# Side-chain choices in a nanobody against a Rhodospirillales aldolase

The target is an aldolase from Rhodospirillales, or possibly one domain of it. The site is mostly helical, with charged side chains lying beside hydrophobic patches.

Target sequence: MTDAFREIEKSHEAKFKLDEERQFKAQSRCNRRLGAWAAERMGLAGSKAGDYAQALVLYNLDHPEPHAVIAKIESDFAAAGVQVGEREIIAHCERFRAEALEELLSVYPDPLDADHMQIGG

Starting binder, a 126-residue nanobody: QVQLVESGGGSVQAGGSLRLSCAASGNINSNTALGWFRQAPGKEREGVAALSVGDGSTYYADSVKGRFTVSLDNAKNTVYLQMNSLKPEDTALYYCAAGFAFSLPDLPNPEDYYYWGQGTQVTVSA

Computed backbone of the complex, before any changes:
């Protein structure tokens, strides 16, 4: 039925939107945690560390291209005399992103896990 | 680019009420979530209430449900937090924050909010 196909299409669009929202939240959380890590490596503490992390989150909003946040941290490290290269920064970003995605499973069910758990039911 | 200014904090005895206001300026649209957070000394900042600008959906922490109400005046881009039946444990610095609205409401998480006000103090005496 035309209505049935429309409902299936709407369901896929909704599932895709929820996954996109989960990914966006995960990236935001990753940037804040990455900023806190970077601030600690630069010797910032307290409110200064929080200010750096917040600034990095806002930086990503204005510069959404994939390498922008990594390059900013690398530049800030160089200015602060921190000997940490791009590879290590990327590794921390990937870890923080993965952790954030896992935490978001309770709000945004993983499409694969949801499909797997719902097959029998 | 969003600027947020809180007001309405103060001191009140337990059982009393306060109304917080947060004037938002900049790009507030149907994709914006406006939230209230609070932080007591020595504790982590926690979500209190949130509102999605697009559809008016709201969310409340269990500890404030039935006592606090969040609302939005779209014409003035001002979000309010009506706080009734206040308790000493509600004492905190209250922040207004703006973030990206999402389809599934959940407890507001500070990590999901990008723009923050400077805070307004609420003190509830026993």
């Amino acid at each position: 039925m035309t209505d049935a196909f429309r409902e299936i299409e709407k369901s896929h669009e909704a599932k895709f939107k929820l996954d996109e929202e989960r990914q966006f939240k995960a990236q935001s959380r990753c940037n804040r945690r990455l900023g806190a890590w970077a601030a600690e490596r630069m010797g910032l503490a307290g409110s200064k560390a929080g200010d750096y992390a917040q600034a990095l989150v806002l930086y990503n909003l204005d510069h959404p291209e994939p390498h922008a946040v990594i390059a900013k941290i690398e530049s800030d490290f160089a200015a602060a005399g921190v000997q940490v290269g791009e590879r290590e920064i990327i590794a921390h970003c990937e870890r923080f992103r993965a952790e954030a995605l896992e935490e978001l499973l309770s709000v945004y069910p993983d499409p694969l896990d949801a499909d797997h758990m719902q097959i029998g039911g | 680019q969003v600027q947020l200014v809180e007001s309405g904090g103060g001191s009140v005895q337990a059982g009393g009420s306060l109304r917080l206001s947060c004037a938002a300026s900049g790009n507030i649209n149907s994709n914006t979530a406006l939230g209230w957070f609070r932080q007591a000394p020595g504790k982590e900042r926690e979500g209190v209430a949130a509102l999605s600008v697009g559809d008016g959906s709201t969310y409340y922490a269990d500890s404030v449900k039935g006592r606090f109400t969040v609302s939005l005046d779209n014409a003035k881009n001002t979000v309010y937090l009506q706080m009734n039946s206040l308790k000493p444990e509600d004492t905190a610095l209250y922040y207004c924050a703006a973030g990206f609205a999402f389809s599934l409401p959940d407890l507001p998480n500070p990590e999901d909010y990008y723009y923050w006000g400077q805070g307004t103090q609420v003190t509830v005496s026993a």

Numbering runs sequentially along each chain and follows no antibody scheme. Every complex here is a computed model, so structures and outcomes alike are predictions rather than measurements.

The nanobody meets the target mainly through CDR3, its third complementarity-determining loop. Each variant mutates the incumbent, the best binder design so far.

## 1. L104I and Y114F

Binder L104 rests against target L18 and Y108. Binder Y114 touches target F24, S28, V57 and L61, with a backbone hydrogen bond to Q54. Against the target, L104I with Y114F makes for a better predicted binder, and both mutations carry forward.

I104 keeps the same partners, and F114 keeps all but target F24. Dropping the hydroxyl may suit this largely nonpolar patch, or isoleucine may fit its own patch better; this variant cannot separate the effects.

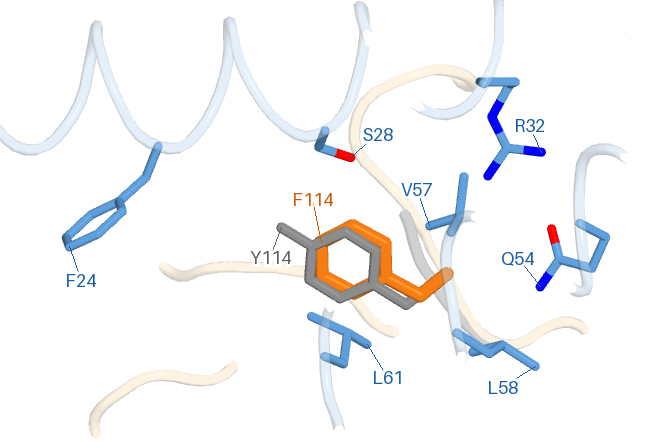
Y114F near target F24, V57 and L61, with the old side chain gray, the new one orange and target residues blue. These views use one predicted model apiece and draw its polar contacts as dashes; some don't hold up in repeat predictions, and the text doesn't count them.

## 2. D112Q and Y115V

Binder D112 forms salt bridges with target K25 and R29, while binder Y115 lies against target L58 and L61. For this binder, D112Q with Y115V is predicted to hinder binding severely, so the incumbent stays.

The variant cannot be placed reliably on the target. Glutamine removes a charge that complements basic neighbors, and valine offers less packing surface, so either could contribute.

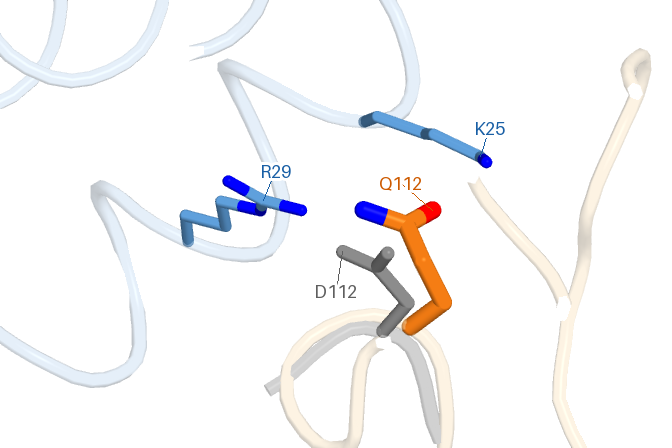
D112Q overlaid on the incumbent's pose, beside target K25 and R29.

## 3. I104L and D112N

Binder I104 touches target L18 and Y108, and binder D112 pairs with target K25 and R29. Calculations indicate that I104L with D112N strongly disfavors complex formation, and neither is kept.

No dependable pose emerges. Leucine was accommodated in the starting design, so suspicion falls on asparagine, which resembles aspartate in shape but lacks its charge. The paired change leaves that unproven.

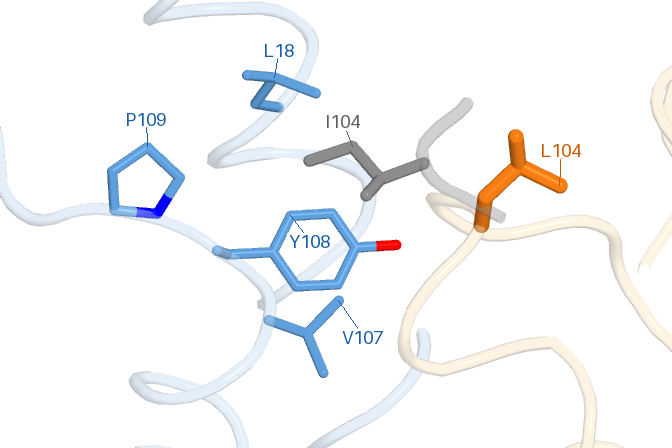
I104L overlaid on the incumbent's pose, near target L18, V107 and Y108.

## 4. F102M and N109K

Binder F102 only grazes target E21 and K25, and binder N109 just reaches target R29. With F102M and N109K, predicted affinity falls below the incumbent's, and both are dropped.

M102 settles against target E21 and K25, while K109 brings a positive charge close to target R29. Repulsion is a plausible cost, as is losing the aromatic ring.

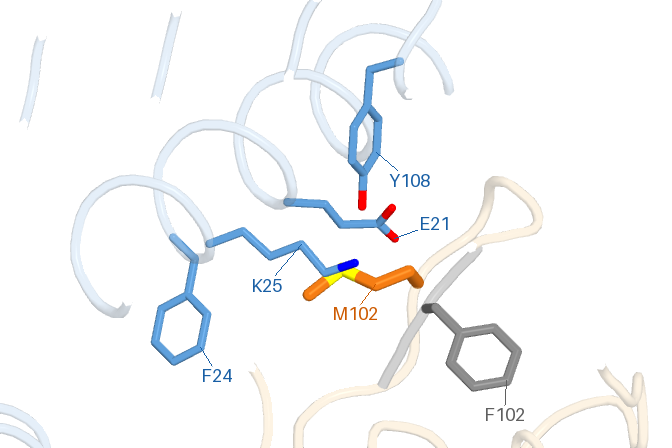
F102M among target E21, F24, K25 and Y108.

## 5. D112E

Binder D112 leans on target K25 and forms salt bridges with K25 and R29. The D112E variant is expected to bind more tightly than the incumbent, and replaces it.

E112 retains the salt bridges and adds packing against target R29, while binder E111 gains packing against target R33. Glutamate's extra methylene probably lets the same charge sit more comfortably among these long basic side chains.

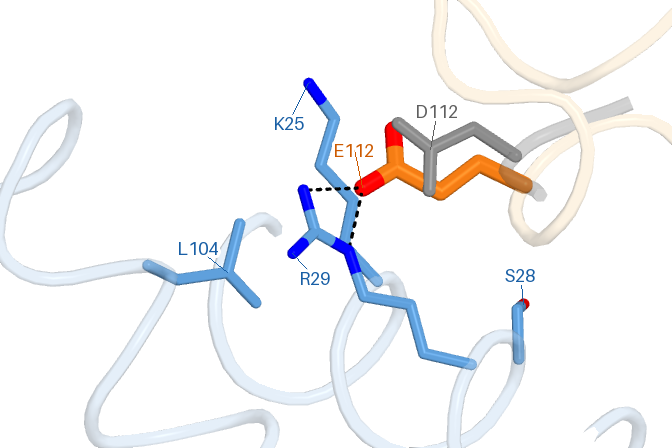
D112E beside target K25, S28 and R29.

## 6. I104L

Binder I104 now touches target V107 as well as L18 and Y108. On its own, I104L makes for a worse predicted binder, so isoleucine stays.

Leucine keeps target L18 and Y108 and adds E21 and K25, but loses V107. Binder D106 also leaves V107, gaining a salt bridge to target K25, and binder P105 engages target Y108. Isoleucine's branch near the backbone may hold the loop in a position worth more than these new contacts.

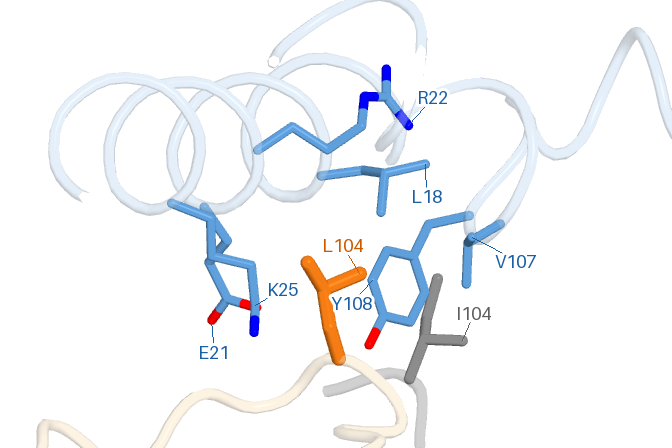
I104L among target L18, E21, K25, V107 and Y108.

## 7. F102W

Binder F102 makes only glancing contact with target E21 and K25. For this binder, F102W is predicted to hinder binding, and it is set aside.

Tryptophan lies against target E21, F24 and K25, so the contacts alone do not explain the loss. Its larger ring may be awkward for the loop to accommodate.

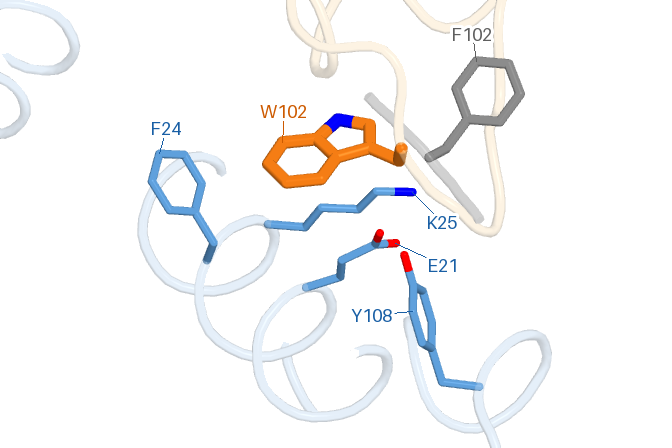
F102W beside target E21, F24 and K25.

## 8. Y113V

Binder Y113 meets target R32 through a backbone hydrogen bond. Calculations indicate that Y113V disfavors complex formation, so tyrosine remains.

Valine preserves that bond. Elsewhere, binder N109 gains contact with target R29 and binder D106 loses target V107. The effect seems indirect: tyrosine may support the loop's shape without its ring touching the target.

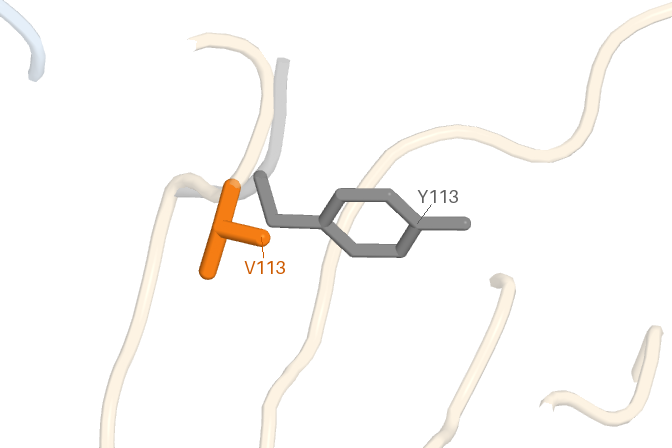
Y113V, with no target residue close enough to be drawn.

## 9. I104A

Binder I104 sits against target L18, V107 and Y108. With I104A, modeled affinity diminishes, and the incumbent stands.

Alanine retains target Y108 but no longer reaches L18 or V107. It gains a backbone hydrogen bond to target E21, and binder D106 pairs with target K25. As with leucine, new polar contacts apparently fail to replace isoleucine's hydrophobic fit.

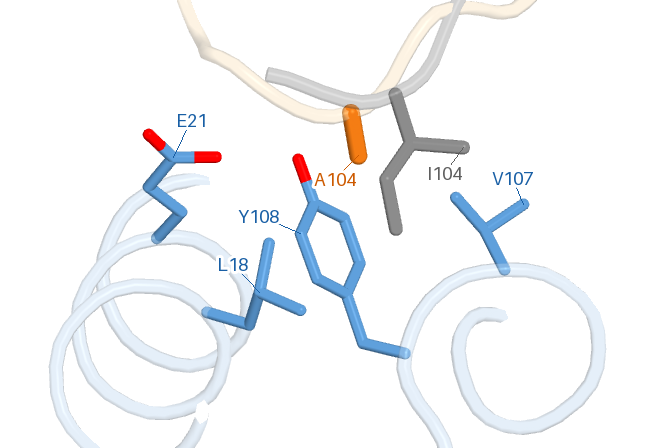
I104A near target L18, E21, V107 and Y108.

## 10. E112K

Binder E112 lies along target K25 and R29, forming salt bridges with them. The E112K variant is expected to bind far less tightly than the incumbent and is discarded.

Modeling finds no trustworthy arrangement of the complex. Reversing the charge beside lysine and arginine likely turns attraction into repulsion.

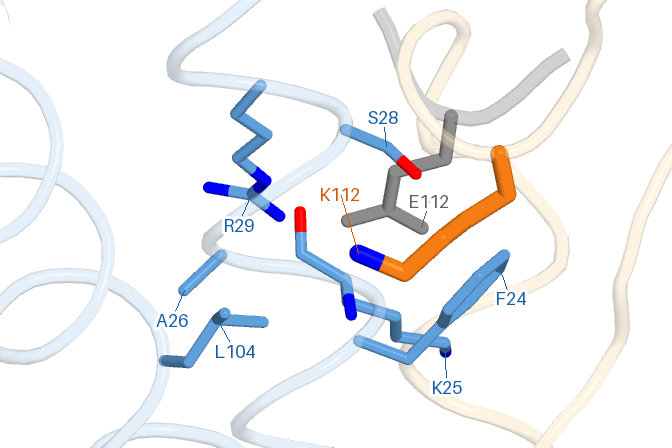
E112K overlaid on the incumbent's pose, near target K25, S28 and R29.

## 11. F102Y and E112N

Binder F102 brushes target E21 and K25, while binder E112 pairs with target K25 and R29. Together, F102Y and E112N make for a far worse predicted binder, and neither carries forward.

The pose is too uncertain to assign contacts. The result fits earlier variants lacking an acid at binder position 112, although tyrosine's added hydroxyl may also matter.

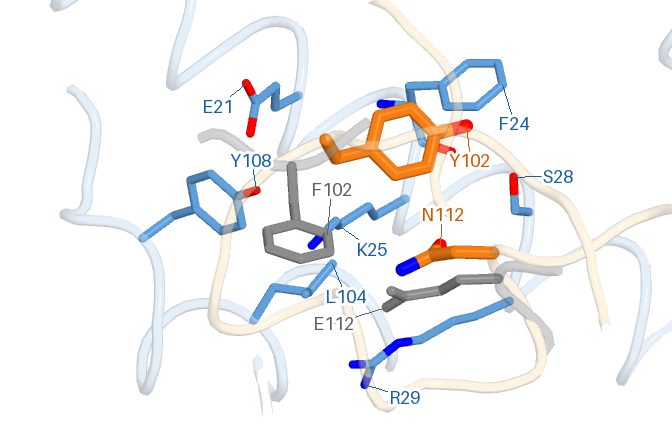
F102Y and E112N overlaid on the incumbent's pose, near target E21, F24, K25 and R29.

## 12. F102A

Binder F102 has only light contact with target E21 and K25. F102A is predicted to hinder binding severely, so phenylalanine stays.

The variant has no reliable pose, a surprise given how little the ring touches in the incumbent. Its bulk may brace CDR3 or fill space at the interface. Sparse contacts do not make a residue dispensable.

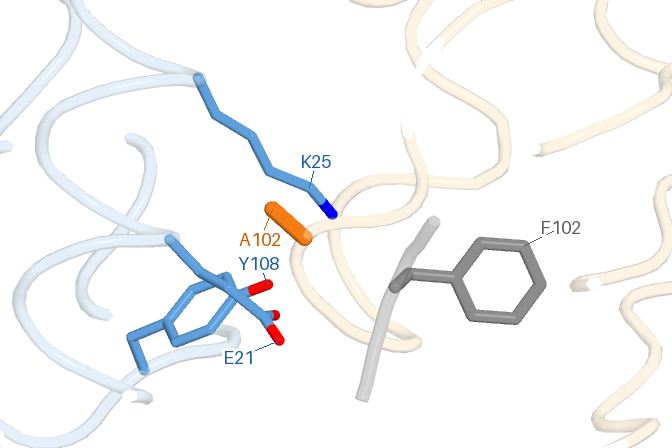
F102A overlaid on the incumbent's pose, near target E21, K25 and Y108.

## 13. Y115F

Binder Y115 rests on target L58 and L61. Calculations indicate that Y115F is roughly neutral toward complex formation, and the incumbent is unchanged.

F115 keeps target L58 but loses L61, while binder S103 gains a hydrogen bond to target K17. The hydroxyl seems to matter little, or these small changes offset each other.

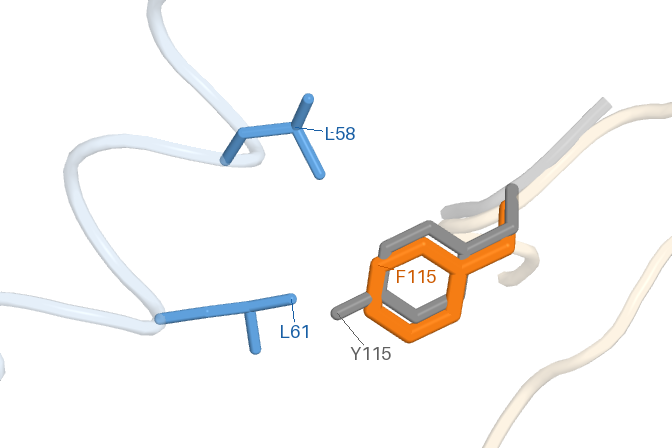
Y115F beside target L58 and L61.

## 14. N109Q

Binder N109 lies at the edge of contact with target R29. With N109Q, predicted affinity improves, and this variant becomes the incumbent.

Q109 itself only skims target R29 and R32. The larger change is at binder E111, which leaves target R33, forms salt bridges with R29 and R32, and packs against S28. Binder E112 loses its packing on R29. The longer neutral amide may help indirectly, by letting the nearby acids rearrange.

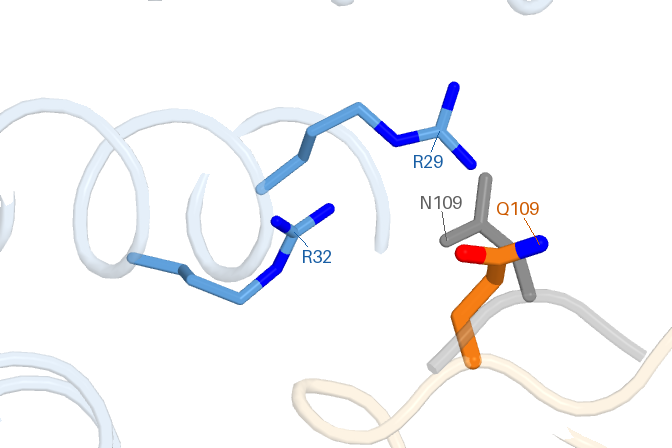
N109Q near target R29 and R32.

## 15. F102N and F114Y

In the new incumbent, binder F102 packs against target E21, F24 and K25, and binder F114 against target F24, V57, L58 and L61. The variant with F102N and F114Y is expected to bind far less tightly and is dropped.

N102 retains only target K25, and Y114 loses V57. Binder E111 also loses its backbone hydrogen bond to target S28, though binder D106 gains a salt bridge to K25. Both mutations add polarity where nonpolar packing seems useful, and their shares are unresolved.

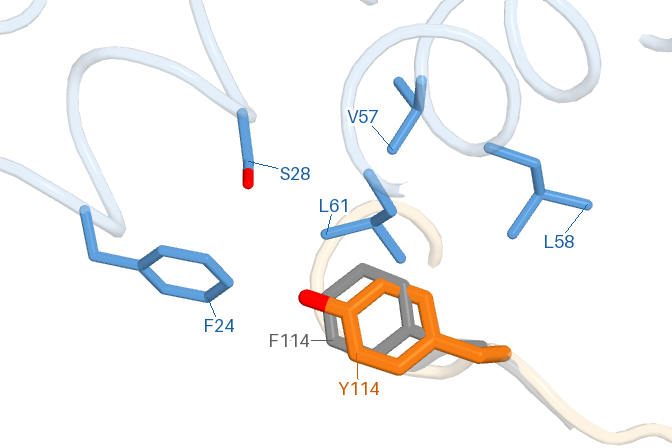
F114Y among target F24, V57, L58 and L61.

## 16. E112D and F114V

Binder E112 now rests against target K25, while binder F114 covers target F24, V57, L58 and L61. E112D with F114V makes for a far worse predicted binder, so the incumbent holds.

The pose shifts. D112 forms a salt bridge with target R29 and other contacts appear, but V114 misses target F24, and binder F102 loses E21 and F24. Shortening both side chains may unseat the loop, even with its charge preserved.

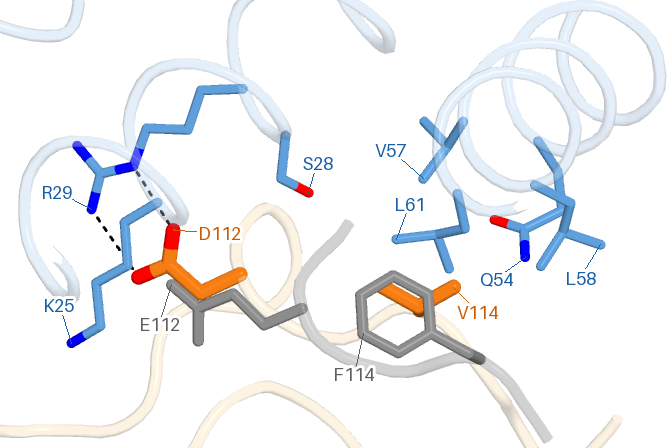
F114V and E112D near target K25, R29, V57, L58 and L61.

## 17. Y115Q

Binder Y115 has no persistent target contact in this incumbent. Y115Q is predicted to be about neutral for binding, and it is not adopted.

Glutamine finds no lasting partner either. Together with Y115F, this suggests a tolerant position at the rim of the interface.

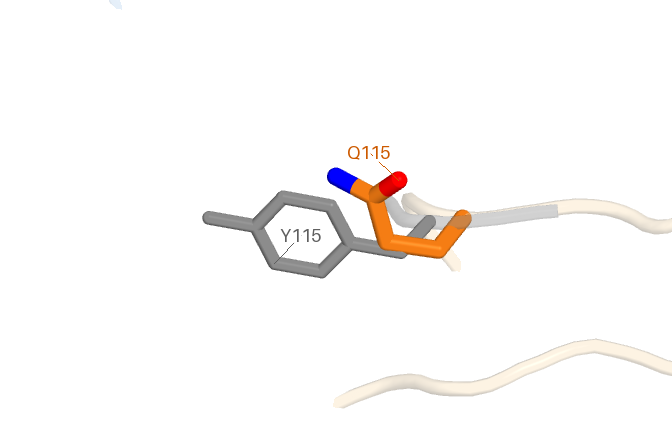
Y115Q, with no target residue near enough to be shown.

## 18. F102V and E111D

Binder F102 contacts target E21, F24 and K25. Binder E111 touches target S28, R29, R32 and V57, forming salt bridges with the arginines. Calculations indicate that F102V with E111D strongly disfavors complex formation, and neither is kept.

V102 loses target F24, while D111 loses target V57 and the salt bridge to R29. Reduced reach is a plausible cause at either position.

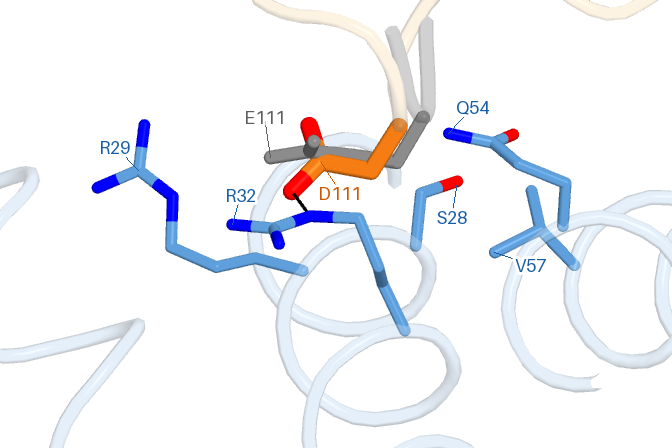
E111D among target S28, R29, R32 and V57.

## The resulting design and what the target wants

The best design overall is variant 14, which carries L104I, N109Q, D112E and Y114F. It is predicted to bind far better than the starting nanobody, and its interface is modeled with confidence.

Final sequence: QVQLVESGGGSVQAGGSLRLSCAASGNINSNTALGWFRQAPGKEREGVAALSVGDGSTYYADSVKGRFTVSLDNAKNTVYLQMNSLKPEDTALYYCAAGFAFSIPDLPQPEEYFYWGQGTQVTVSA

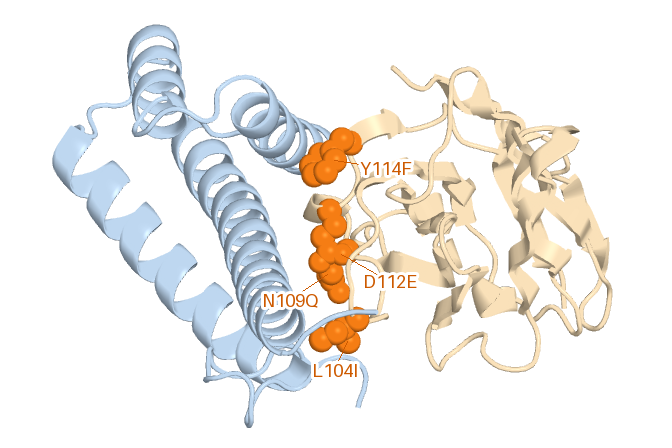
The whole final complex, with the target pale blue, the binder pale orange and the side chains that differ from the start as orange spheres.

The predictions favor a CDR3 that presents acids to target K25, R29 and R32. Glutamate outperforms aspartate at binder position 112, and it may also be preferable at 111, where the evidence comes from a paired mutation. Neutral glutamine is favored nearby at 109.

Around these charges, the models favor hydrophobic side chains of particular shapes: isoleucine at binder 104 against target L18, V107 and Y108, and phenylalanine at binder 102 against target E21, F24 and K25. Phenylalanine at binder 114 appears to suit target F24, V57, L58 and L61, though it is never changed alone. Binder F100 on target F24, and binder S103 hydrogen-bonded to target E21, contribute contacts but remain untested. Binder Y113 is worth keeping, whereas position 115 accepts phenylalanine or glutamine.

The predictions argue against neutralizing or reversing the charge at binder 112, replacing the phenyl ring at 102, or swapping isoleucine for leucine or alanine at 104. More tentatively, they discourage a positive charge at 109. They also caution against equating extra contacts with a better fit.